# Minibinder variants against C. elegans BAG-1

The target is BAG family molecular chaperone regulator 1 (BAG-1) from Caenorhabditis elegans.

Target sequence: MKVNVSCSSVQTTIDILEENQGEDESILTLGQLRDRIATDNDVDVETMKLLHRGKFLQGADDVSLSTLNFKENDKIIVMGGKNALVDDAGFKMLMQYEKHNLSNLQKAYDLNLRDVADLERGFLEKPKQVEMGKKLEKKVKYFNEEAERHLETLDGMNIITETTPENQAKRNREKRKTLVNGIQTLLNQNDALLRRLQEYQSVLNGDIPE

Its binding site is a surface of beta strands and adjoining loops, approached here by a helical minibinder of 69 residues.

Starting binder sequence: MSRRERRRRRREEREEAFPEAVEVADRLVRKGAIDRETRADVVDYMEEYRGTPELRGIERALEQFLAEV

This is the structural model for those sequences.
């Protein structure tokens, strides 16, 4: 089912209540709808309001969209979420850092994950697998170094000043915490990836007769 | 009050609903809760409901949002 989203006079169309959307995740719940609209329009999901059929969409994130009386080509108006947050210098720093620095970190992890999985398929000759394993280990360890530098940068950002209103200061702290938690999740996943690679390297080395 | 006066009053109330709803959107802009482009989206949306009871629902939603900011 297609719905039309208007945000700051920019119109987009999204598919809701559809299974198997290829590379895109299905949008079946109110939370999934909120997250997709917030991401597509670069608005704060916590402060945005969605106007649909004369009412703001209300409910927990797990509410099914099938219960909300959507019809084909219904219009959703995005309100809020943009001006109060974008105008604050500290919050702007966090938003820009997320867009420009942290999105590349996720891509780097995904590439390393793919490369380790490809190595494990065993298509290369064993001497080549050993060589590639050493190269991949360096890349996976470098990811940890990059992620730790991002944590240090976020910790050192001056996101709150003497003139920052307390409500804005709370929002800035929560945004930084969300980014820090996201990086910590990637670090945990990458540590598991490194252990997985080192176990595979051990198998390769044990397969070589002395 | 005559039937003619009641019909005229109801027509006036329906006609006044749109500018009253627009005024709430304008207050949201002045408070910085929405930008001018979002106001344009909301006004266009409200035009679809001009002359209907649903316009008052939109106005109430906007007033609730205004009270939260």
């Amino acid at each position: 089912m297609k719905v039309n989203v208007s945000c700051s006079s920019v119109q987009t169309t999204i598919d809701i209540l559809e299974e198997n959307q290829g590379e895109d995740e299905s949008i079946l719940t109110l939370g999934q709808l909120r997250d997709r609209i917030a991401t597509d329009n670069d608005v704060d999901v916590e402060t945005m309001k969605l106007l649909h059929r004369g009412k703001f969409l209300q409910g927990a994130d797990d509410v099914s969209l099938s219960t909300l009386n959507f019809k084909e080509n219904d219009k959703i108006i995005v309100m809020g979420g943009k001006n109060a947050l974008v105008d604050d210098a500290g919050f702007k720093m966090l938003m820009q850092y997320e867009k420009h620095n942290l999105s590349n970190l996720q891509k780097a992890y995904d590439l390393n994950l793919r490369d380790v999985a490809d190595l494990e398929r065993g298509f290369l000759e064993k001497p080549k697998q050993v060589e590639m394993g050493k190269k991949l280990e360096k890349k996976v360890k470098y990811f940890n170094e990059e992620a730790e530098r991002h944590l240090e940068t976020l910790d050192g950002m001056n996101i709150i000043t003497e003139t920052t209103p307390e409500n804005q200061a709370k929002r800035n702290r929560e945004k930084r915490k969300t980014l820090v938690n996201g990086i910590q999740t990637l670090l945990n996943q990458n540590d598991a990836l490194l252990r997985r690679l080192q176990e595979y390297q051990s198998v390769l080395n044990g397969d070589i007769p002395e | 009050m005559s039937r003619r006066e009641r019909r005229r009053r109801r027509r006036e109330e329906r006609e006044e609903a749109f500018p009253e709803a627009v005024e709430v959107a304008d207050r949201l802009v002045r408070k910085g809760a929405i930008d001018r482009e979002t106001r344009a989206d909301v006004v266009d949306y409200m035009e679809e409901y001009r002359g209907t009871p649903e316009l008052r629902g939109i106005e109430r939603a906007l007033e609730q949002f205004l009270a939260e900011v």

The target's strands contribute S6, K49, L51, K75, I77 and M79 to the site, and its loops add S8, S9, R53, G54, F56 and G80. All structures are computed, and every effect on binding reflects a prediction model's assessment of the interface rather than a measurement. Each step makes one mutation in the template, the best binder so far, and a mutation is carried forward only if its variant becomes the template.

## The hydrophobic patch around target M79 and F56

Step 1 makes V42->I in helix 2, where the valine rests against target M79. Predicted affinity is about the same. Isoleucine keeps that contact, while binder T38 gains a hydrogen bond to target S8 and binder D44 a salt bridge to target K75. The extra methyl group seems to fit without adding much.

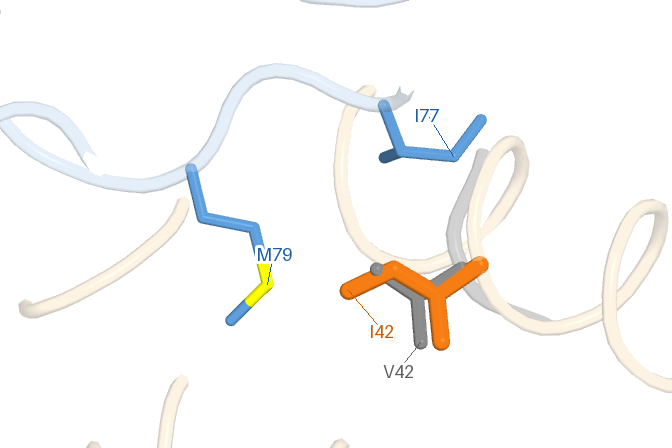
V42->I beside target I77 and M79, with the old side chain in gray, the new one in orange and target residues in blue. These views use one predicted model apiece and draw its polar contacts as dashes; some don't hold up in repeat predictions, and the text doesn't count them.

In step 2, F65->Y alters a helix 3 ring that lies against target K49, F56 and M79. The variant is predicted to bind about as well as the template. Tyrosine meets the same residues, which suggests that the ring does the work and the hydroxyl is simply tolerated.

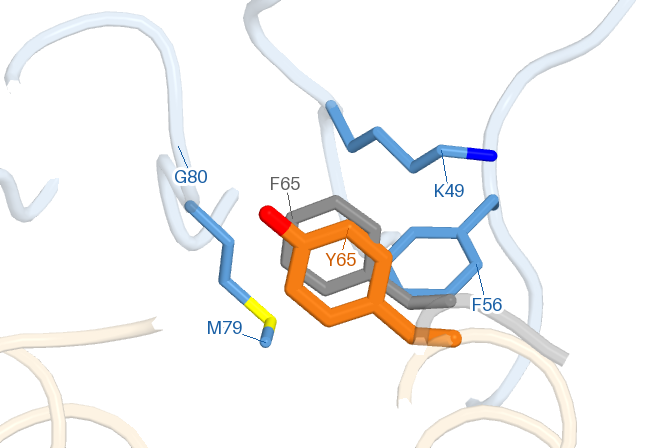
F65->Y with target K49, F56, M79 and G80.

Step 3, A61->L, enlarges a helix 3 residue touching target F56. There is no appreciable predicted gain or loss. Leucine also reaches target K55, but the salt bridge from binder E48 to target K75 disappears amid other rearrangements, so the changes may offset one another.

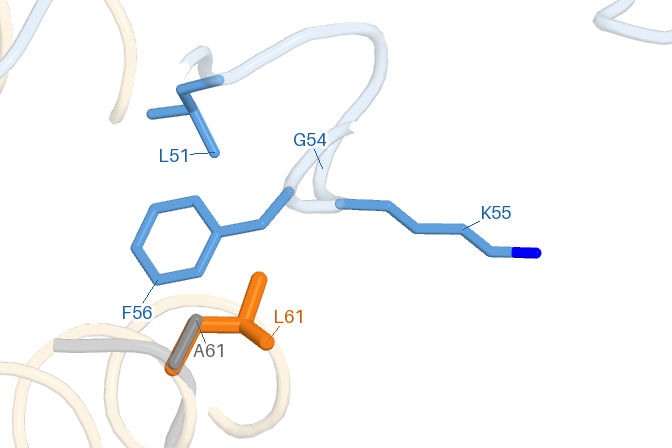
A61->L near target L51, G54, K55 and F56, with the old binder overlaid on the new pose.

## The serine loop at target S8 and S9

Step 4 introduces E37->F in helix 2. The glutamate lies against target S8 and S9, and its backbone forms a hydrogen bond with S9. The result is a large predicted loss. The binder can no longer be placed reliably, so its contacts cannot be interpreted; a wholly nonpolar ring may be a poor match for this polar loop.

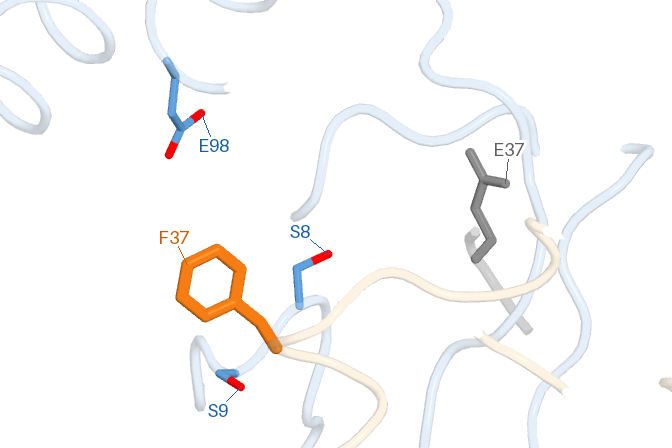
E37->F near target S8, S9 and E98, with the old binder overlaid on the new pose.

Step 5 replaces the same glutamate on the serine loop through E37->H. Predicted affinity is essentially unchanged, and the starting design remains the template. Histidine preserves the packing and the backbone hydrogen bond. Together with step 4, this suggests that the position can accept a ring and do without a negative charge, provided it stays polar.

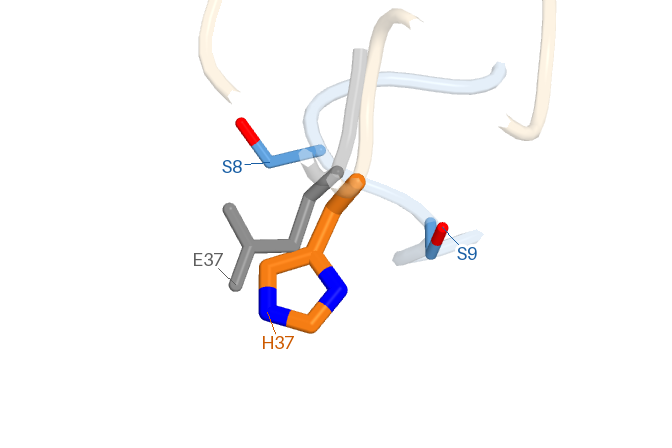
E37->H beside target S8 and S9.

In step 6, D41->N changes a helix 2 aspartate that contacts target S6 and I77 and hydrogen-bonds to the side chain and backbone of target S9. The mutation is predicted to strengthen binding and enters the template. Asparagine retains the packing but bonds to the backbone of target S8 instead, and binder V42 comes against target I77. The neutral amide can donate a hydrogen bond and is probably easier to bury beside an isoleucine than a carboxylate is.

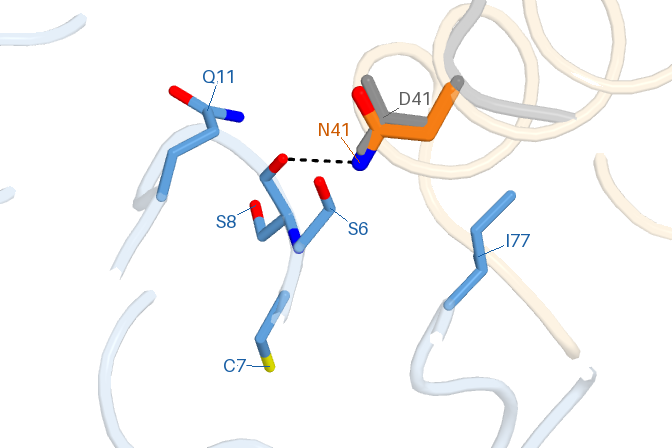
D41->N among target S6, C7, S8, Q11 and I77, with the old binder overlaid on the new pose.

## The surroundings of target M79 and G80

Step 7, F65->E, puts an acid in place of the ring that covers target K49, F56 and M79. Predicted affinity is far lower. Glutamate forms a salt bridge with target K49 but loses M79. Since tyrosine is tolerated here, the likely explanation is that an ion pair cannot replace aromatic packing on this hydrophobic patch.

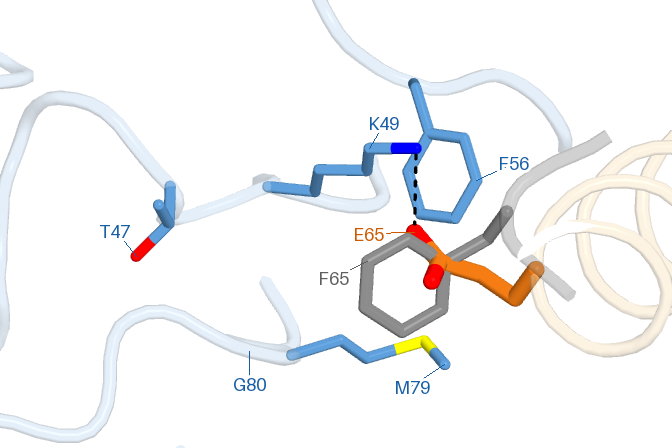
F65->E with target T47, K49, F56, M79 and G80.

Step 8 makes L62->V, shortening a helix 3 side chain in contact with target M79. This variant is predicted to bind worse. Valine has no persistent target contact, and binder I58 loses its contact with target G54. Leucine's length appears necessary to reach the methionine, and valine is also less favorable in a helix.

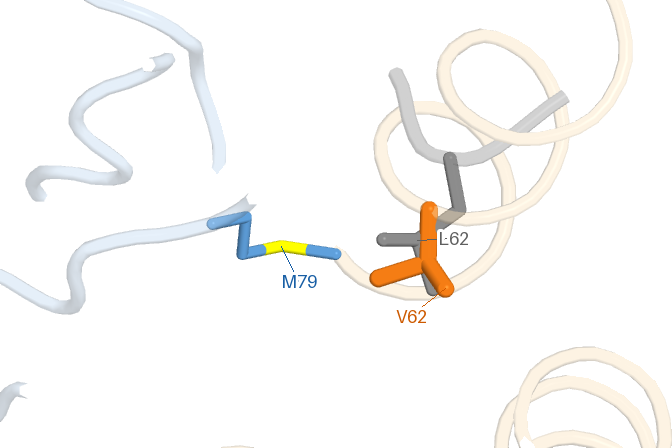
L62->V beside target M79.

In step 9, L28->F enlarges a helix 1 residue that only grazes target M79. A large predicted loss follows, and the complex has no dependable arrangement. Contacts therefore offer no explanation, although the ring might disturb packing between the binder's own helices.

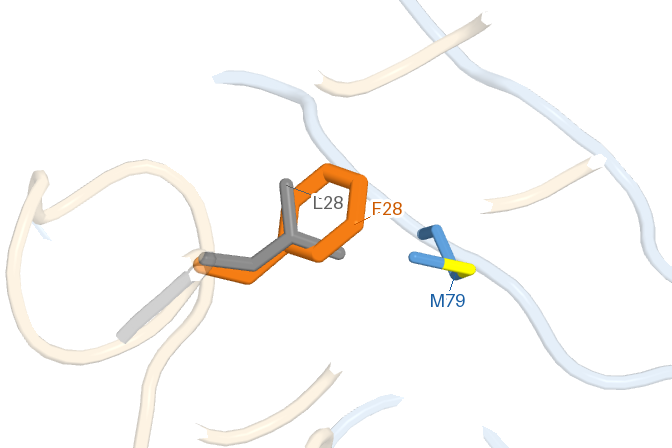
L28->F near target M79, with the old binder overlaid on the new pose.

Step 10, A33->S, adds a hydroxyl to a binder loop residue in marginal contact with target G80. Predicted affinity is lower. Serine brushes target G80 and N167, binder K31 hydrogen-bonds to that asparagine, and binder V42 loses target I77. The new contacts lie outside the main site and do not clearly account for the result.

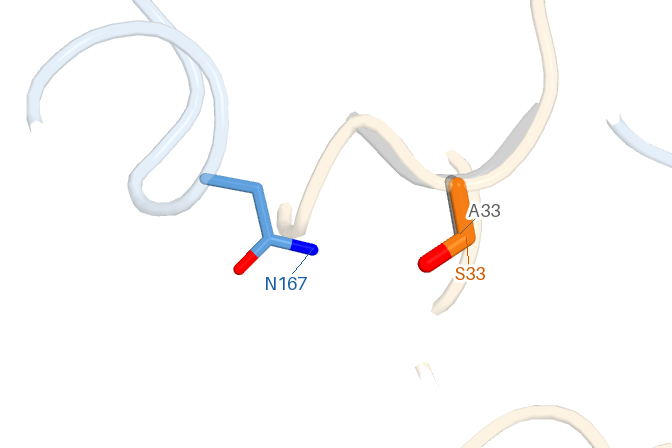
A33->S near target N167, with the old binder overlaid on the new pose.

Step 11 tries A33->L at the same alanine beside target G80. Predicted binding stays about level, and the template is retained. Leucine rests on target N167, and binder D35 gains a salt bridge to target K82. These additions may balance the packing that binder I34 and V42 lose on target M79 and I77, respectively.

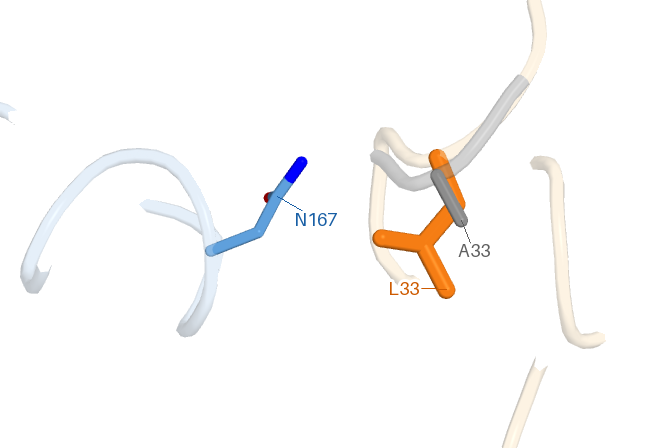
A33->L near target N167, with the old binder overlaid on the new pose.

## The strand face at target I77 and the interface periphery

In step 12, V42->Y replaces the valine that touches target I77 in the template. The mutation is predicted to weaken binding. Tyrosine reaches both target I77 and M79, but the binder shifts, and its D35 and E37 lose their contacts with target S8. The ring seems too bulky for a space that accommodates valine or isoleucine.

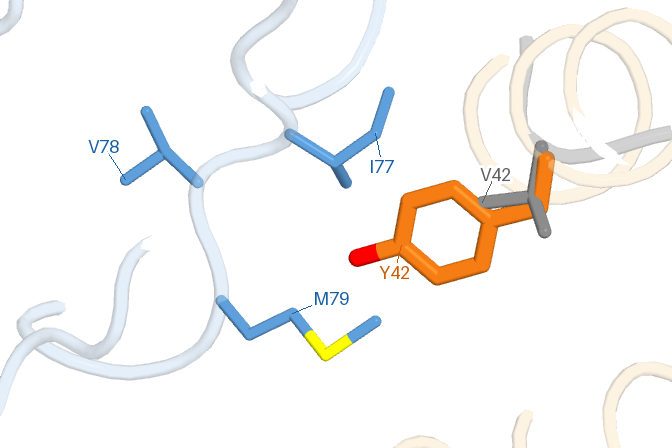
V42->Y against target I77, V78 and M79, with the old binder overlaid on the new pose.

Step 13, N41->Q, lengthens the amide that sits against target S6 and I77 and bonds to the backbone of target S8. The variant is predicted to bind far worse. Glutamine keeps the hydrogen bond but loses the packing, and binder Y45 and E48 lose contacts with target K75. The added methylene probably prevents helix 2 from seating closely.

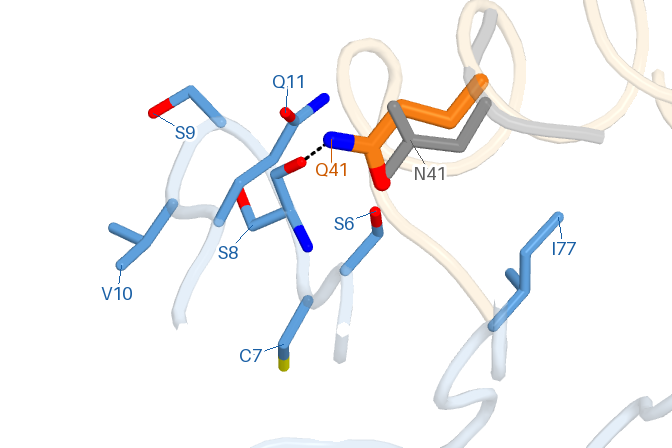
N41->Q with target S6 through Q11 and I77.

Step 14 makes A33->Y at the loop alanine that skims target G80. The outcome is a predicted loss. Tyrosine finds no lasting partner, and binder I34 and V42 lose their packing on the target. Leucine gives up that packing too, so the difference may be that tyrosine offers little in exchange.

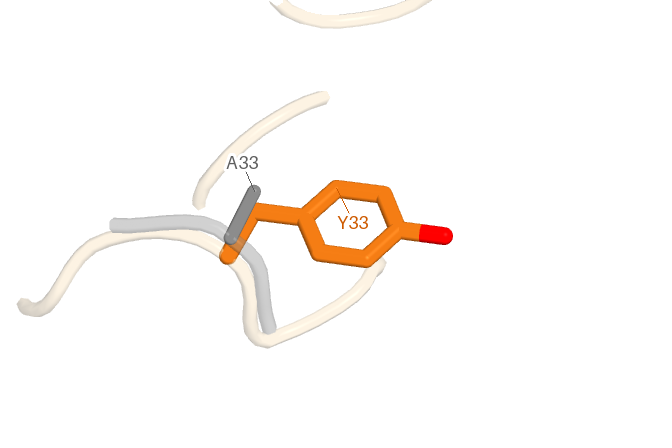
A33->Y, with no target residue close enough to be drawn.

In step 15, E59->L changes a helix 3 glutamate that has no stable contact with the target. Predicted affinity is higher, and the template now carries L59 along with N41. Leucine does not engage the target either. Binder E48 gains packing on target K75 and binder V42 loses target I77, but both changes also occur in poorer variants, so the contacts do not explain the gain. An effect on the binder's own fold is possible.

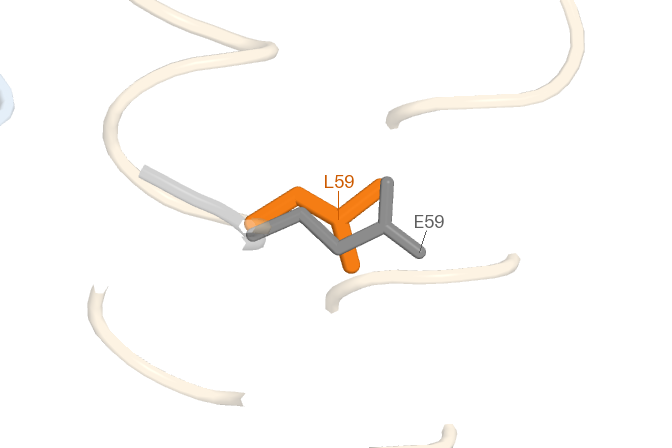
E59->L, with no target residue close enough to be drawn.

Step 16 applies V42->I to this template, in which the valine only lightly touches target I77 and M79. Predicted affinity hardly moves, and valine stays. Isoleucine settles against target M79 while binder I34 leaves it, apparently trading one hydrophobic contact for another.

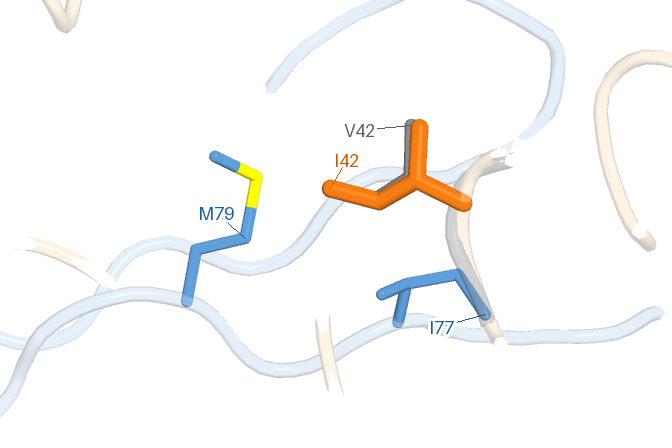
V42->I beside target I77 and M79.

## Target K75, K49 and the surface between them

Step 17, Y45->Q, replaces a helix 2 tyrosine that lies across target L51, K75 and I77 and hydrogen-bonds to the backbone of target R53 and G54. The result is a predicted gain, and Q45 joins the template. Glutamine keeps only the I77 contact, but binder V42 regains target I77 and binder Y49 meets target R53. The slimmer side chain may let its neighbors fit better, outweighing the contacts it gives up.

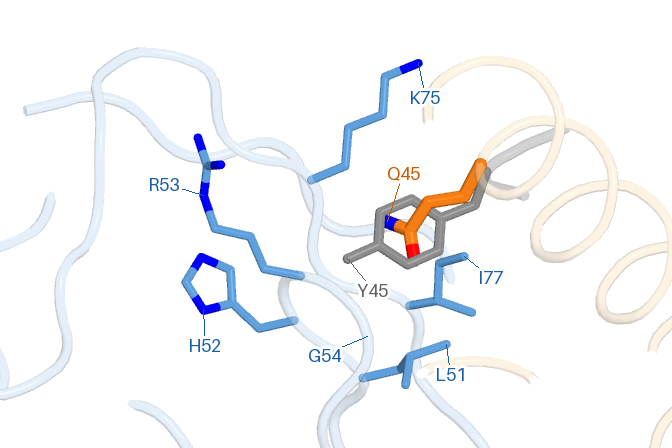
Y45->Q among target L51, H52, R53, G54, K75 and I77.

In step 18, E68->D shortens the helix 3 acid that forms a salt bridge with target K49. Predicted binding is much the same, and the mutation is not carried forward. Aspartate makes no consistent target contact, while binder D35 and E37 pair with target K82 and K175, respectively. Either the original bridge contributes little or the new ones compensate.

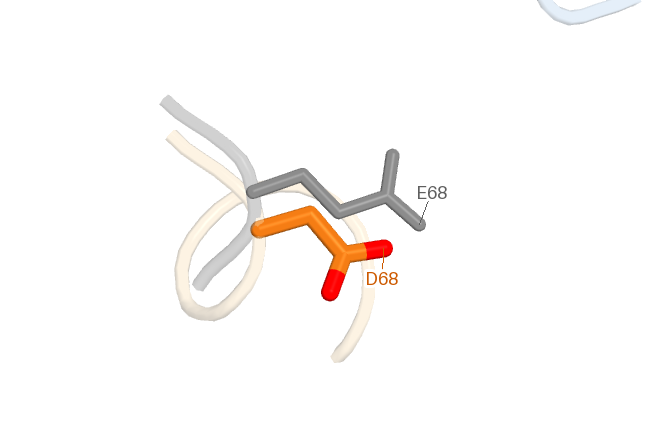
E68->D, with the old binder overlaid on the new pose and no target residue close enough to be drawn.

Step 19 makes V42->I in the template containing Q45, where the valine rests on target I77. The variant is predicted to bind slightly better and becomes the template. Isoleucine spans target I77 and M79, and binder Q45 gains a hydrogen bond to the backbone of target K75. In steps 1 and 16 isoleucine packs only against M79 and is neutral, so its small benefit seems to depend on the surrounding residues.

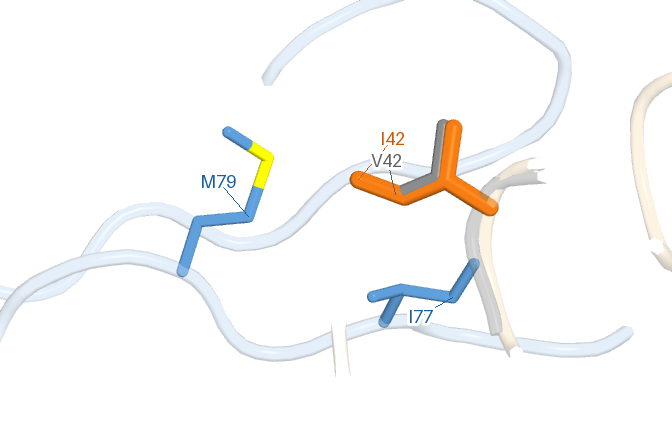
V42->I with target I77 and M79.

## The complete interface

The variant from step 19 ranks best overall. It combines D41->N, E59->L, Y45->Q and V42->I, its interface is modelled with confidence, and it is predicted to bind far better than the starting design.

Final binder sequence: MSRRERRRRRREEREEAFPEAVEVADRLVRKGAIDRETRANIVDQMEEYRGTPELRGILRALEQFLAEV

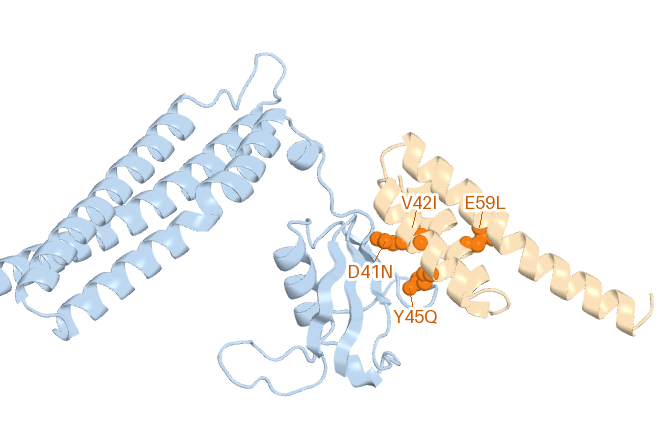
The whole final complex, with the target in pale blue, the binder in pale orange and the side chains that differ from the start as orange spheres.

The predictions favor closely fitted hydrophobic side chains over target F56, I77 and M79. On the binder, this means an aromatic ring at position 65, the reach of leucine at 62, and valine or isoleucine at 42, with isoleucine slightly ahead when it spans I77 and M79. Position 61 accepts alanine or leucine.

Around that core, the predictions favor polar residues of suitable length. Asparagine at binder position 41 combines packing with a hydrogen bond to the backbone of the target's serine loop, and glutamate or histidine serves at 37. Glutamine is preferred to tyrosine at 45, despite touching less of the target. Binder E48 and E68 pair with target K75 and K49, although the latter bridge appears replaceable. Away from the contact surface, leucine is favored over glutamate at binder position 59 for reasons that remain unclear.

The binder changes predicted to weaken binding, and so best avoided, are bulky rings at 28, 33 and 42, phenylalanine at 37, serine at 33, a longer amide at 41, a shorter side chain at 62 and an acid in place of the ring at 65.